# Side-chain substitutions in a minibinder against a bacterial PilZ domain-containing protein

The target is a bacterial PilZ domain-containing protein.

Target sequence: MTTDDIDRRKKLRVDFKTTIFLKTDLSEIHIEGNSKDLSLKGMFIHTREETAIGTKCRIEVNLTGMTEPLSLHMQGKIVRKDLNGIAVEFDSMDLDSYTHLKNLVRYNTADPDDVQ

Starting minibinder: QIELSKAELNAADKEYDIIEDELKPELEKIQKALGDSEEGKIRFFFIRFSMMSSRLEKFIKELRAQ

Predicted complex (target, then binder):
Amino acid sequence: MTTDDIDRRKKLRVDFKTTIFLKTDLSEIHIEGNSKDLSLKGMFIHTREETAIGTKCRIEVNLTGMTEPLSLHMQGKIVRKDLNGIAVEFDSMDLDSYTHLKNLVRYNTADPDDVQ
Amino acid sequence: QIELSKAELNAADKEYDIIEDELKPELEKIQKALGDSEEGKIRFFFIRFSMMSSRLEKFIKELRAQ
């Protein structure tokens, strides 16, 4: 049976469930997601919260399913809204957050588009 | 923690790729030893982070000193 061999090869990637806190001057948004929604340049957040494009925000992304907590901290702004949510562009992050995020992107080599 | 500006993020990104290329033989050896189980993949993920983190921290600190 070759199905098990194919299944093993396709699961070489590492994906994490995420908990996202997005904080603006006016609101806090808490959403669950997946690490595949992250890129080095930004992220897409699935929410119907009304926010203005250009709004500055602080983003905390907690990766779950591990014995030790892993938290990413970024700052950015809302650059786009659509029916499914909002896109955030990152302006800054701490070195550890960058290194984990880049490590995630590079480790999974089969992530060709660096999704929002 | 070291907060990076957009310009520093760009510099770190280029340096990351250089360091990764330098470390590639060691990373491949470690990857092979850990295998492709779920546990092995997660363990390799954090080993990669550890190896890259110390090199990038040194790079950013040197960049700021200039």

Every structure and binding outcome here comes from computation, not from experiment.

## Ala12→Arg + Phe49→His

In the starting binder, Ala12 on the first helix rests against target Tyr98, and Phe49 on the second covers target Thr99 and His100. Predicted binding is much weaker for this candidate, so the start remains the working design.

Arg12 still meets Tyr98, while His49 adds hydrogen bonds to target Asp96 and His100. Burying a more polar ring may cost more than those bonds repay, though the bulk of Arg12 could also contribute.

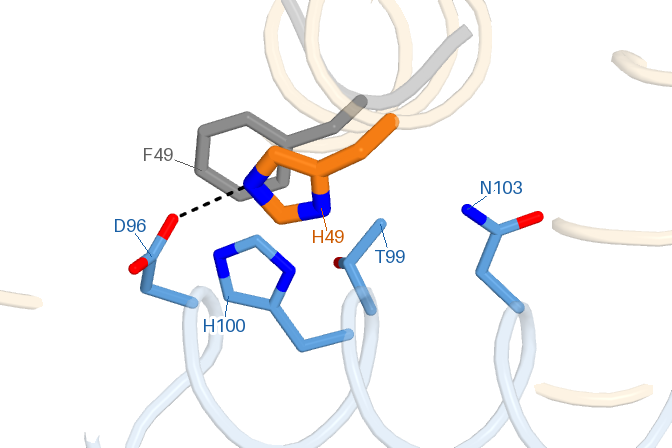
Phe49→His beside target Asp96, Thr99, His100 and Asn103, with the old side chain gray, the new one orange and target residues blue. Dashes in these pictures mark polar contacts in a single prediction; the text follows the consensus of the predictions, so the two can differ.

## Gln1→Asn + Glu3→Arg + Glu20→Lys

In the binder's N-terminal loop, Gln1 grazes target Asp94 and Asp96, and Glu3 lies near the like-charged Asp94. Glu20, on the first helix, forms a salt bridge with target Arg106. The candidate is expected to be a weaker binder and is dropped.

Asn1 hydrogen-bonds to Asp94, but Arg3 makes only glancing contacts. Lys20 puts a positive charge beside Arg106, and that repulsion is a plausible cause.

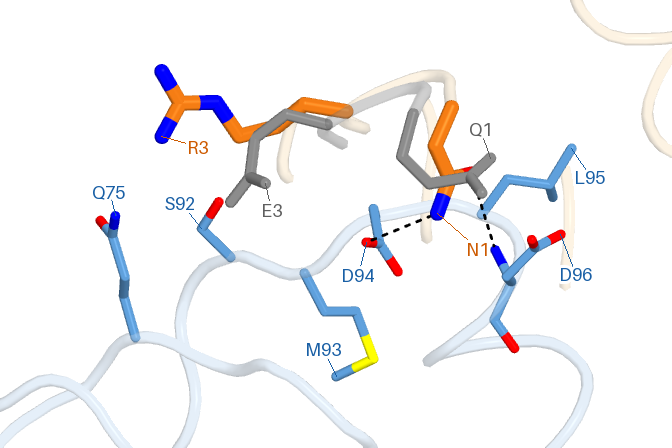
Glu3→Arg and Gln1→Asn near target Gln75 and Ser92 through Asp96.

## Glu3→Gln + Ser5→Asn

Binder Glu3 sits close to target Asp94, while Ser5, in the same loop, has no lasting partner. Predicted binding is stronger, and this candidate becomes the working design.

Gln3 hydrogen-bonds to target Ser92 and lies against Met93, while Asn5 only brushes target Asp91 and Ser92. Replacing a repelled acid with a neutral amide probably helps, although neither substitution is tested alone.

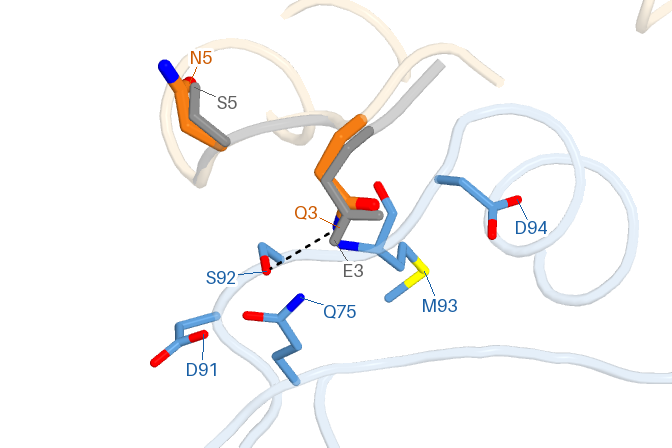
Glu3→Gln and Ser5→Asn near target Gln75 and Asp91 through Asp94.

## Glu20→Gln + Phe49→Gly

Binder Glu20 pairs with target Arg106, and Phe49 now covers target Asp96, Thr99 and His100. Predicted binding is about the same, and the working design stays.

Gln20 trades the salt bridge for a hydrogen bond to the backbone of target Gln116. Gly49 leaves little contact, but binder Ser53 now engages Asp96 and Thr99, and binder Gln31 bonds to Gln116. These gains may offset the missing ring.

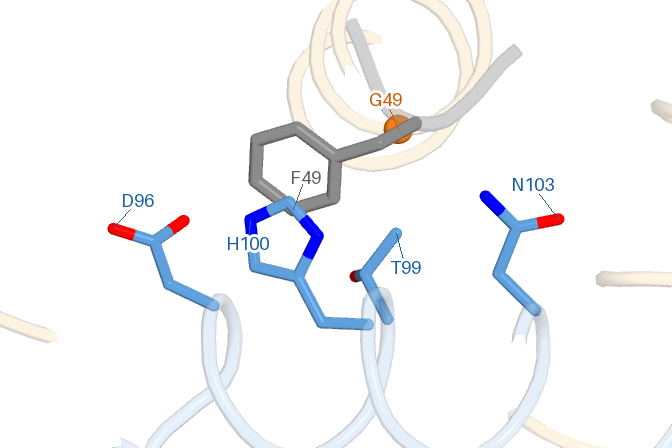
Phe49→Gly opposite target Asp96, Thr99, His100 and Asn103.

## Gln1→Asn + Lys24→Ala

Neither Gln1 nor the first helix's Lys24 holds a consistent contact with the target. The candidate is expected to bind about as well as the working design and is not adopted.

Asn1 hydrogen-bonds to target Asp94 and Asp96, while Ala24 stays clear of the interface. Bonds at a flexible chain end may be worth little, since water competes for them.

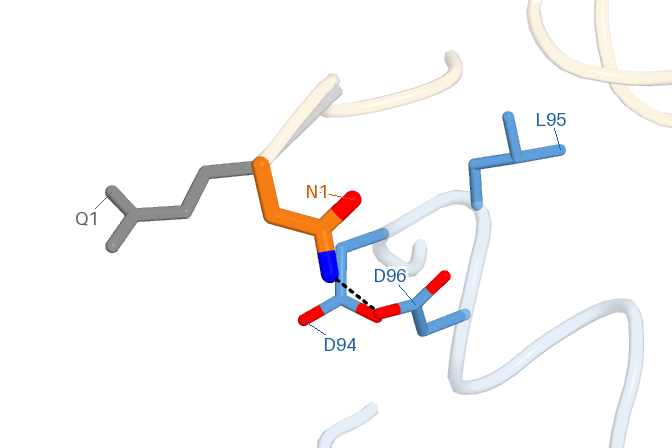
Gln1→Asn beside target Asp94, Leu95 and Asp96.

## Glu20→Tyr + Lys32→His

Binder Glu20 supplies the salt bridge to target Arg106, whereas Lys32, further along the helix, has no regular partner. Predicted binding hardly moves, so neither substitution is kept.

Tyr20 leans on target Tyr107, and His32 remains unengaged. With both glutamine and tyrosine tolerated at position 20, the salt bridge appears replaceable.

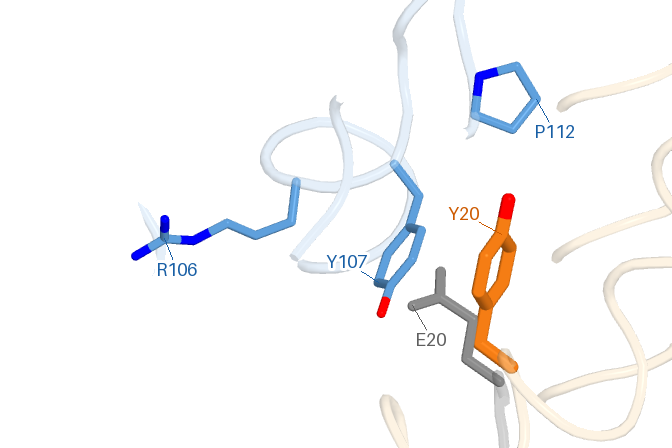
Glu20→Tyr near target Arg106, Tyr107 and Pro112.

## Leu9→Val + Leu56→Val

On the binder's first helix, Leu9 contacts target Ser92, Met93 and Tyr98. On the second, Leu56 meets target Tyr98 and Thr99. Predicted binding is essentially unchanged, and the leucines stay.

Val9 retains Met93 and Tyr98, Val56 reaches target Leu95 and Tyr98, and binder Leu4 also settles against Tyr98. This hydrophobic cluster seems able to close around somewhat smaller side chains.

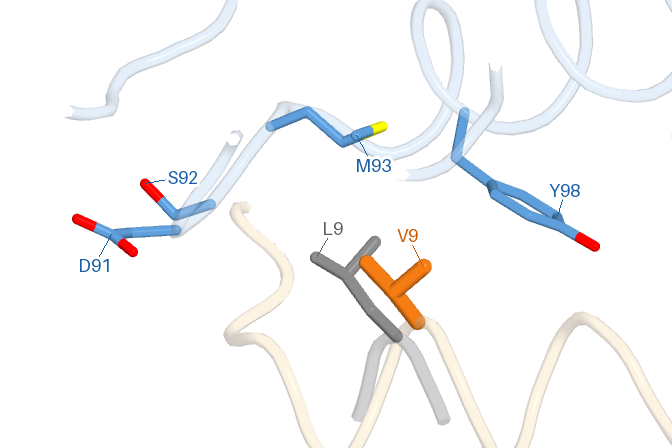
Leu9→Val beside target Asp91, Ser92, Met93 and Tyr98.

## Ala12→Gln + Phe44→Tyr + Phe49→Arg

Binder Ala12 touches target Tyr98, Phe44 on the second helix meets target Tyr107, and Phe49 spans target Asp96, Thr99 and His100. The candidate is expected to be a far weaker binder and is discarded.

Gln12 and Tyr44 keep their partners. Arg49 hydrogen-bonds to His100 and touches target Asn103, but leaves Asp96 and Thr99. A partly buried charge is a likely penalty, though position 12 is again enlarged as well.

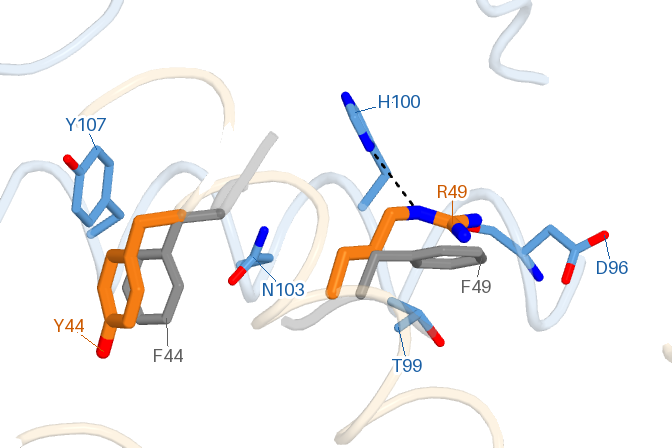
Phe49→Arg and Phe44→Tyr with target Asp96, Thr99, His100, Asn103 and Tyr107.

## Arg48→Lys + Phe49→Tyr

Binder Arg48 hydrogen-bonds to target Asn103 and touches Tyr107, close to the positive Arg106. Its neighbor Phe49 covers target Asp96, Thr99 and His100. Predicted binding stays level, leaving the working design in place.

Lys48 lies against Asn103, while Tyr49 keeps Thr99 and His100 and hydrogen-bonds to Asp96. Both substitutions are conservative, and tyrosine presumably preserves the hydrophobic face of the ring.

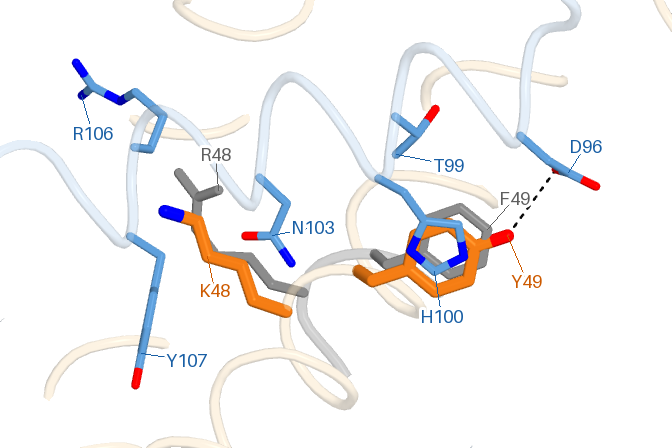
Phe49→Tyr and Arg48→Lys with target Asp96, Thr99, His100, Asn103, Arg106 and Tyr107.

## Asp13→Ala + Lys41→Glu

Asp13, on the binder's first helix, hydrogen-bonds to target Tyr98 and pairs with Lys102. Lys41, on the second, touches target Leu12 and makes a backbone hydrogen bond with Tyr107. Predicted binding is weaker, and the candidate is set aside.

Ala13 scarcely reaches Tyr98. Glu41 finds a salt bridge with target Arg13 but gives up its former contacts, and binder Phe44 leaves Tyr107. The new charge pair apparently cannot cover the combined losses.

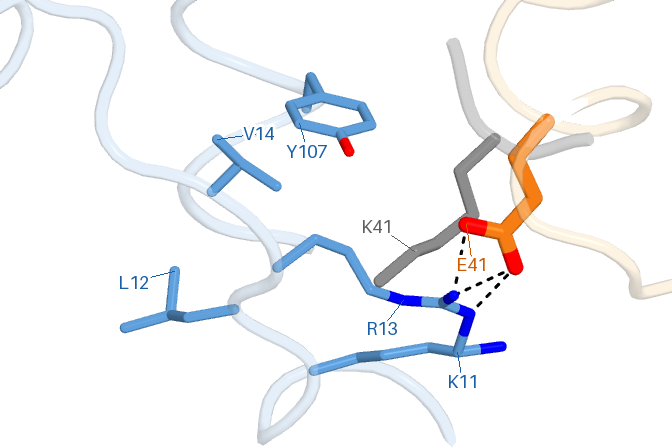
Lys41→Glu near target Lys11 through Val14 and Tyr107.

## Phe44→Val + Phe49→Gln

Binder Phe44 rests on target Tyr107, and Phe49 on target Asp96, Thr99 and His100. A much weaker binder is expected, so both phenylalanines remain.

Val44 no longer holds on to the target. Gln49 keeps Thr99 and His100 and hydrogen-bonds to His100 and target Asn103. Lost aromatic contact at 44 and buried polarity at 49 could each contribute.

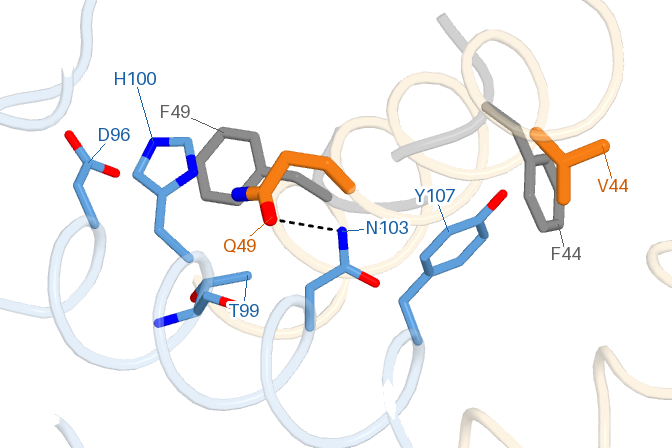
Phe49→Gln and Phe44→Val with target Asp96, Thr99, His100, Asn103 and Tyr107.

## Lys6→Glu + Tyr16→Met + Ser53→Ile

On the binder's first helix, Lys6 skims target Glu89 through Asp91, and Tyr16 lies against target Lys102 and Arg106. Ser53, on the second, just reaches target Asp96 and Thr99. Predicted binding is weaker, and the working design stands.

Glu6 makes a backbone-to-backbone hydrogen bond with Asp91, Met16 contacts target Tyr98 and Lys102, and Ile53 meets target Leu95, Asp96 and Thr99. Binder Phe45, Phe46 and Leu56 all lose contacts, suggesting a less favorable seating of the second helix. The responsible substitution is unclear.

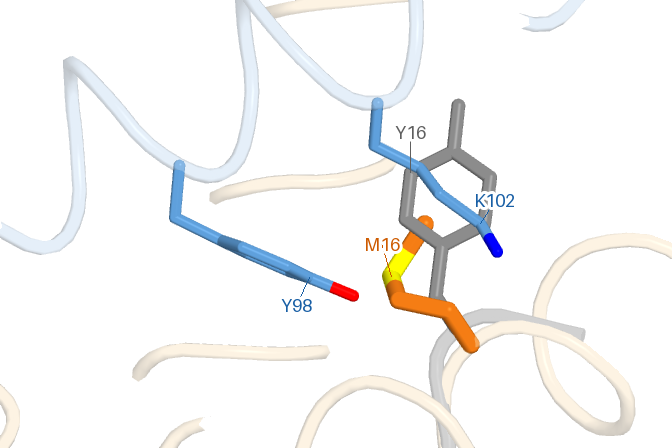
Tyr16→Met beside target Tyr98 and Lys102, with the old binder superimposed on the new pose.

## Gln1→Asn + Ile2→Leu + Arg48→Met

Binder Gln1 has no persistent partner, while Ile2 touches target Leu95 and pairs with its backbone. Arg48 bonds to target Asn103 and touches Tyr107, near Arg106. This candidate is expected to be a stronger binder and takes over as the working design.

Asn1 hydrogen-bonds to target Asp94 and Asp96 and to the backbone of Leu95 and Asp96. Leu2 retains the backbone pairing. Met48 keeps Tyr107, while binder Tyr16 now bonds to Asn103 and Glu20 to Tyr107. Removing the positive charge near Arg106 may help, since Asn1 brings no gain in earlier candidates, but the credit cannot be divided.

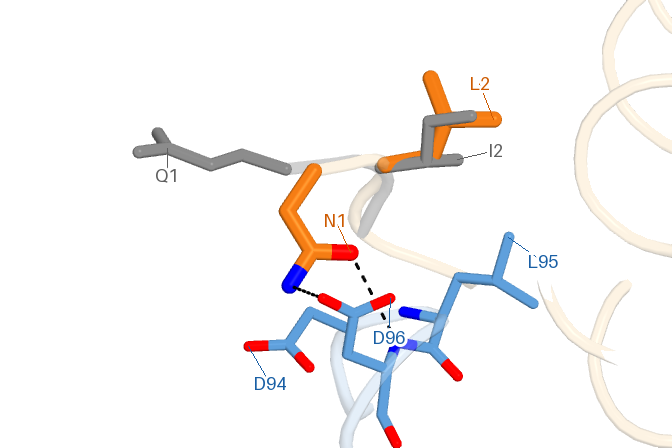
Gln1→Asn and Ile2→Leu beside target Asp94, Leu95 and Asp96, with the old binder superimposed on the new pose.

## Lys6→Ala + Ile42→Glu + Ser50→Arg

Binder Lys6 now pairs with target Asp91 through the backbone. On the second helix, Ile42 grazes target Leu12, and Ser50 has no stable contact. Predicted binding is comparable, and the candidate is not retained.

Ala6 preserves the backbone bond, which needs no particular side chain. Glu42 reaches target Met66 and hydrogen-bonds to Thr67, while Arg50 finds no partner. The added bonds may only repay the cost of stripping water from glutamate.

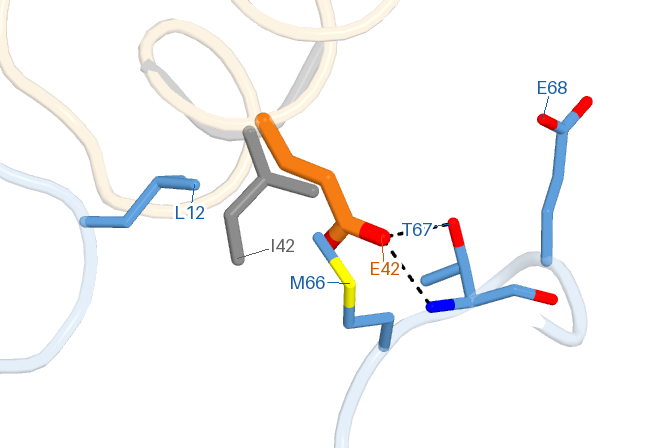
Ile42→Glu near target Leu12, Met66, Thr67 and Glu68.

## Asn1→Gln + Ser53→Arg

Binder Asn1 bonds to target Asp94 through Asp96, while Ser53 lightly touches target Leu95, Asp96 and Thr99. Little changes in predicted binding, so the working design is kept.

Gln1 touches Asp94 without the hydrogen bonds, and Arg53 lies against Leu95 and forms a salt bridge with Asp96. Either gain and loss cancel, or neither matters much.

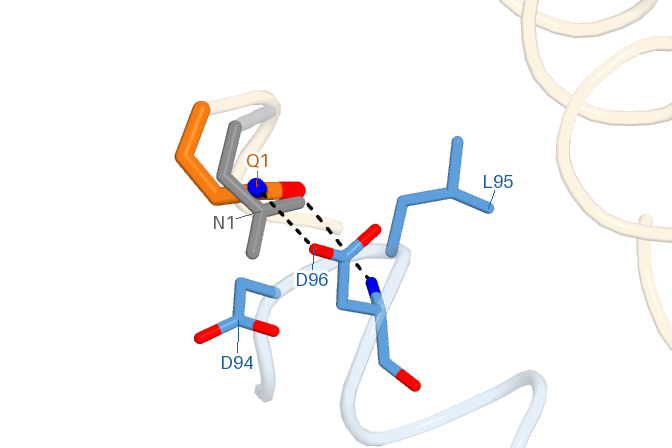
Asn1→Gln beside target Asp94, Leu95 and Asp96.

## Asp13→Tyr + Phe49→Arg

Binder Asp13 engages target Tyr98 and Lys102, and Phe49 covers target Asp96, Thr99 and His100. Predicted binding is far weaker, and the candidate goes no further.

Tyr13 reaches target Leu40 and keeps a backbone bond with Tyr98, but loses the Lys102 salt bridge. Arg49 pairs with Asp96 and hydrogen-bonds to His100. Even with an acidic partner, arginine seems poorly suited here, though losing Asp13 may share the blame.

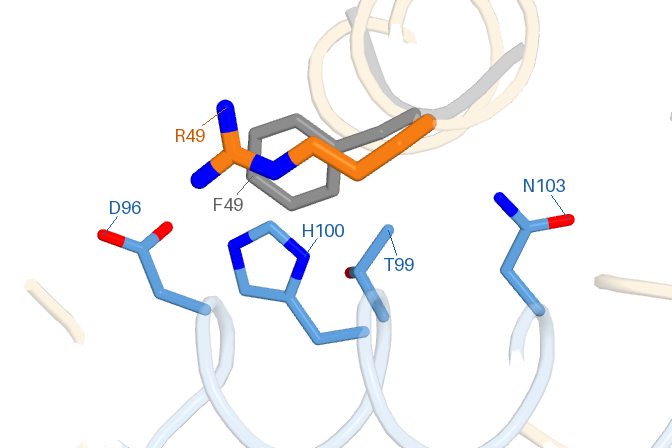
Phe49→Arg opposite target Asp96, Thr99, His100 and Asn103.

## Asn1→His + Leu9→Ala + Leu56→Ile

Binder Asn1 bonds to target Asp94 through Asp96. Leu9 contacts target Ser92, Met93 and Tyr98, and Leu56 meets target Leu95 and Tyr98. The candidate is expected to be a much weaker binder and is not carried forward.

Ile56 keeps its partners, but His1 only brushes Asp96, and Ala9 has little hold on Tyr98. Binder Asp13 also loses a hydrogen bond to Tyr98. Since an earlier candidate tolerates valine at 9, alanine may simply be too small, although His1 or Ile56 could contribute.

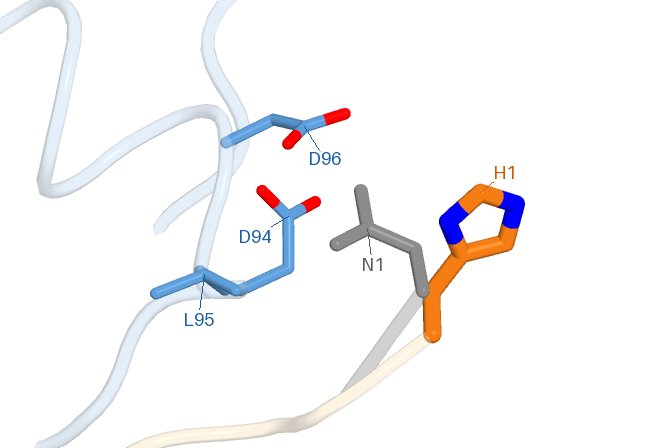
Asn1→His beside target Asp94, Leu95 and Asp96.

## The final design

The best design overall carries Gln1→Asn + Ile2→Leu + Glu3→Gln + Ser5→Asn + Arg48→Met. Its interface is modelled with confidence, and its predicted binding is stronger than the start's.

Final sequence: NLQLNKAELNAADKEYDIIEDELKPELEKIQKALGDSEEGKIRFFFIMFSMMSSRLEKFIKELRAQ

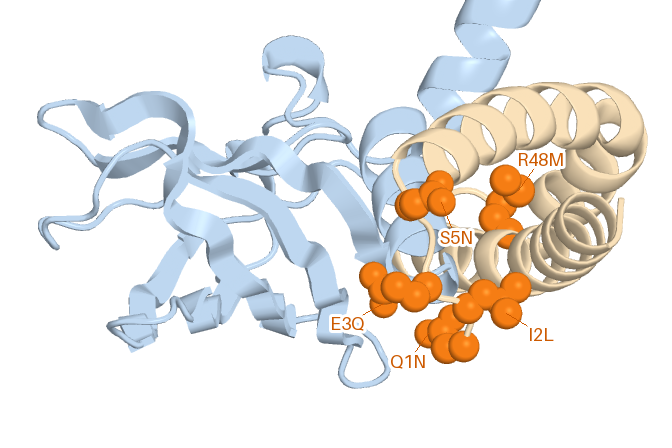
The whole final complex, with the target pale blue, the binder pale orange and the side chains that differ from the start shown as orange spheres.

## What the predictions favor against this target

The modelled interface centers on target Asp91 through Tyr107, with support from Leu12 and Met66. The advice is inferred, because every candidate combines substitutions.

Binder positions 2, 4 and 6 pair through their backbones with target Leu95, Met93 and Asp91. Beside them, the predictions favor a neutral amide over an acid at position 3, and accept asparagine or glutamine at 1. Around target Tyr98, they favor aliphatic side chains at 9 and 56, with more bulk than alanine at 9. Alanine is the safest choice at 12, and aspartate at 13 serves both Tyr98 and target Lys102.

Near target Arg106 and Tyr107, the favored design has Tyr16, Lys41, Phe44 and the uncharged Met48. Position 20 accepts glutamate, glutamine or tyrosine, but lysine is best avoided. Binder Phe45 and Phe46, never varied, provide hydrophobic contact around target Met66, His100 and Leu104.

At binder position 49, over target Thr99 and His100, the predictions favor phenylalanine or tyrosine and even tolerate glycine. Avoid histidine, glutamine and arginine there: every candidate carrying one has much weaker predicted binding, despite its new hydrogen bonds.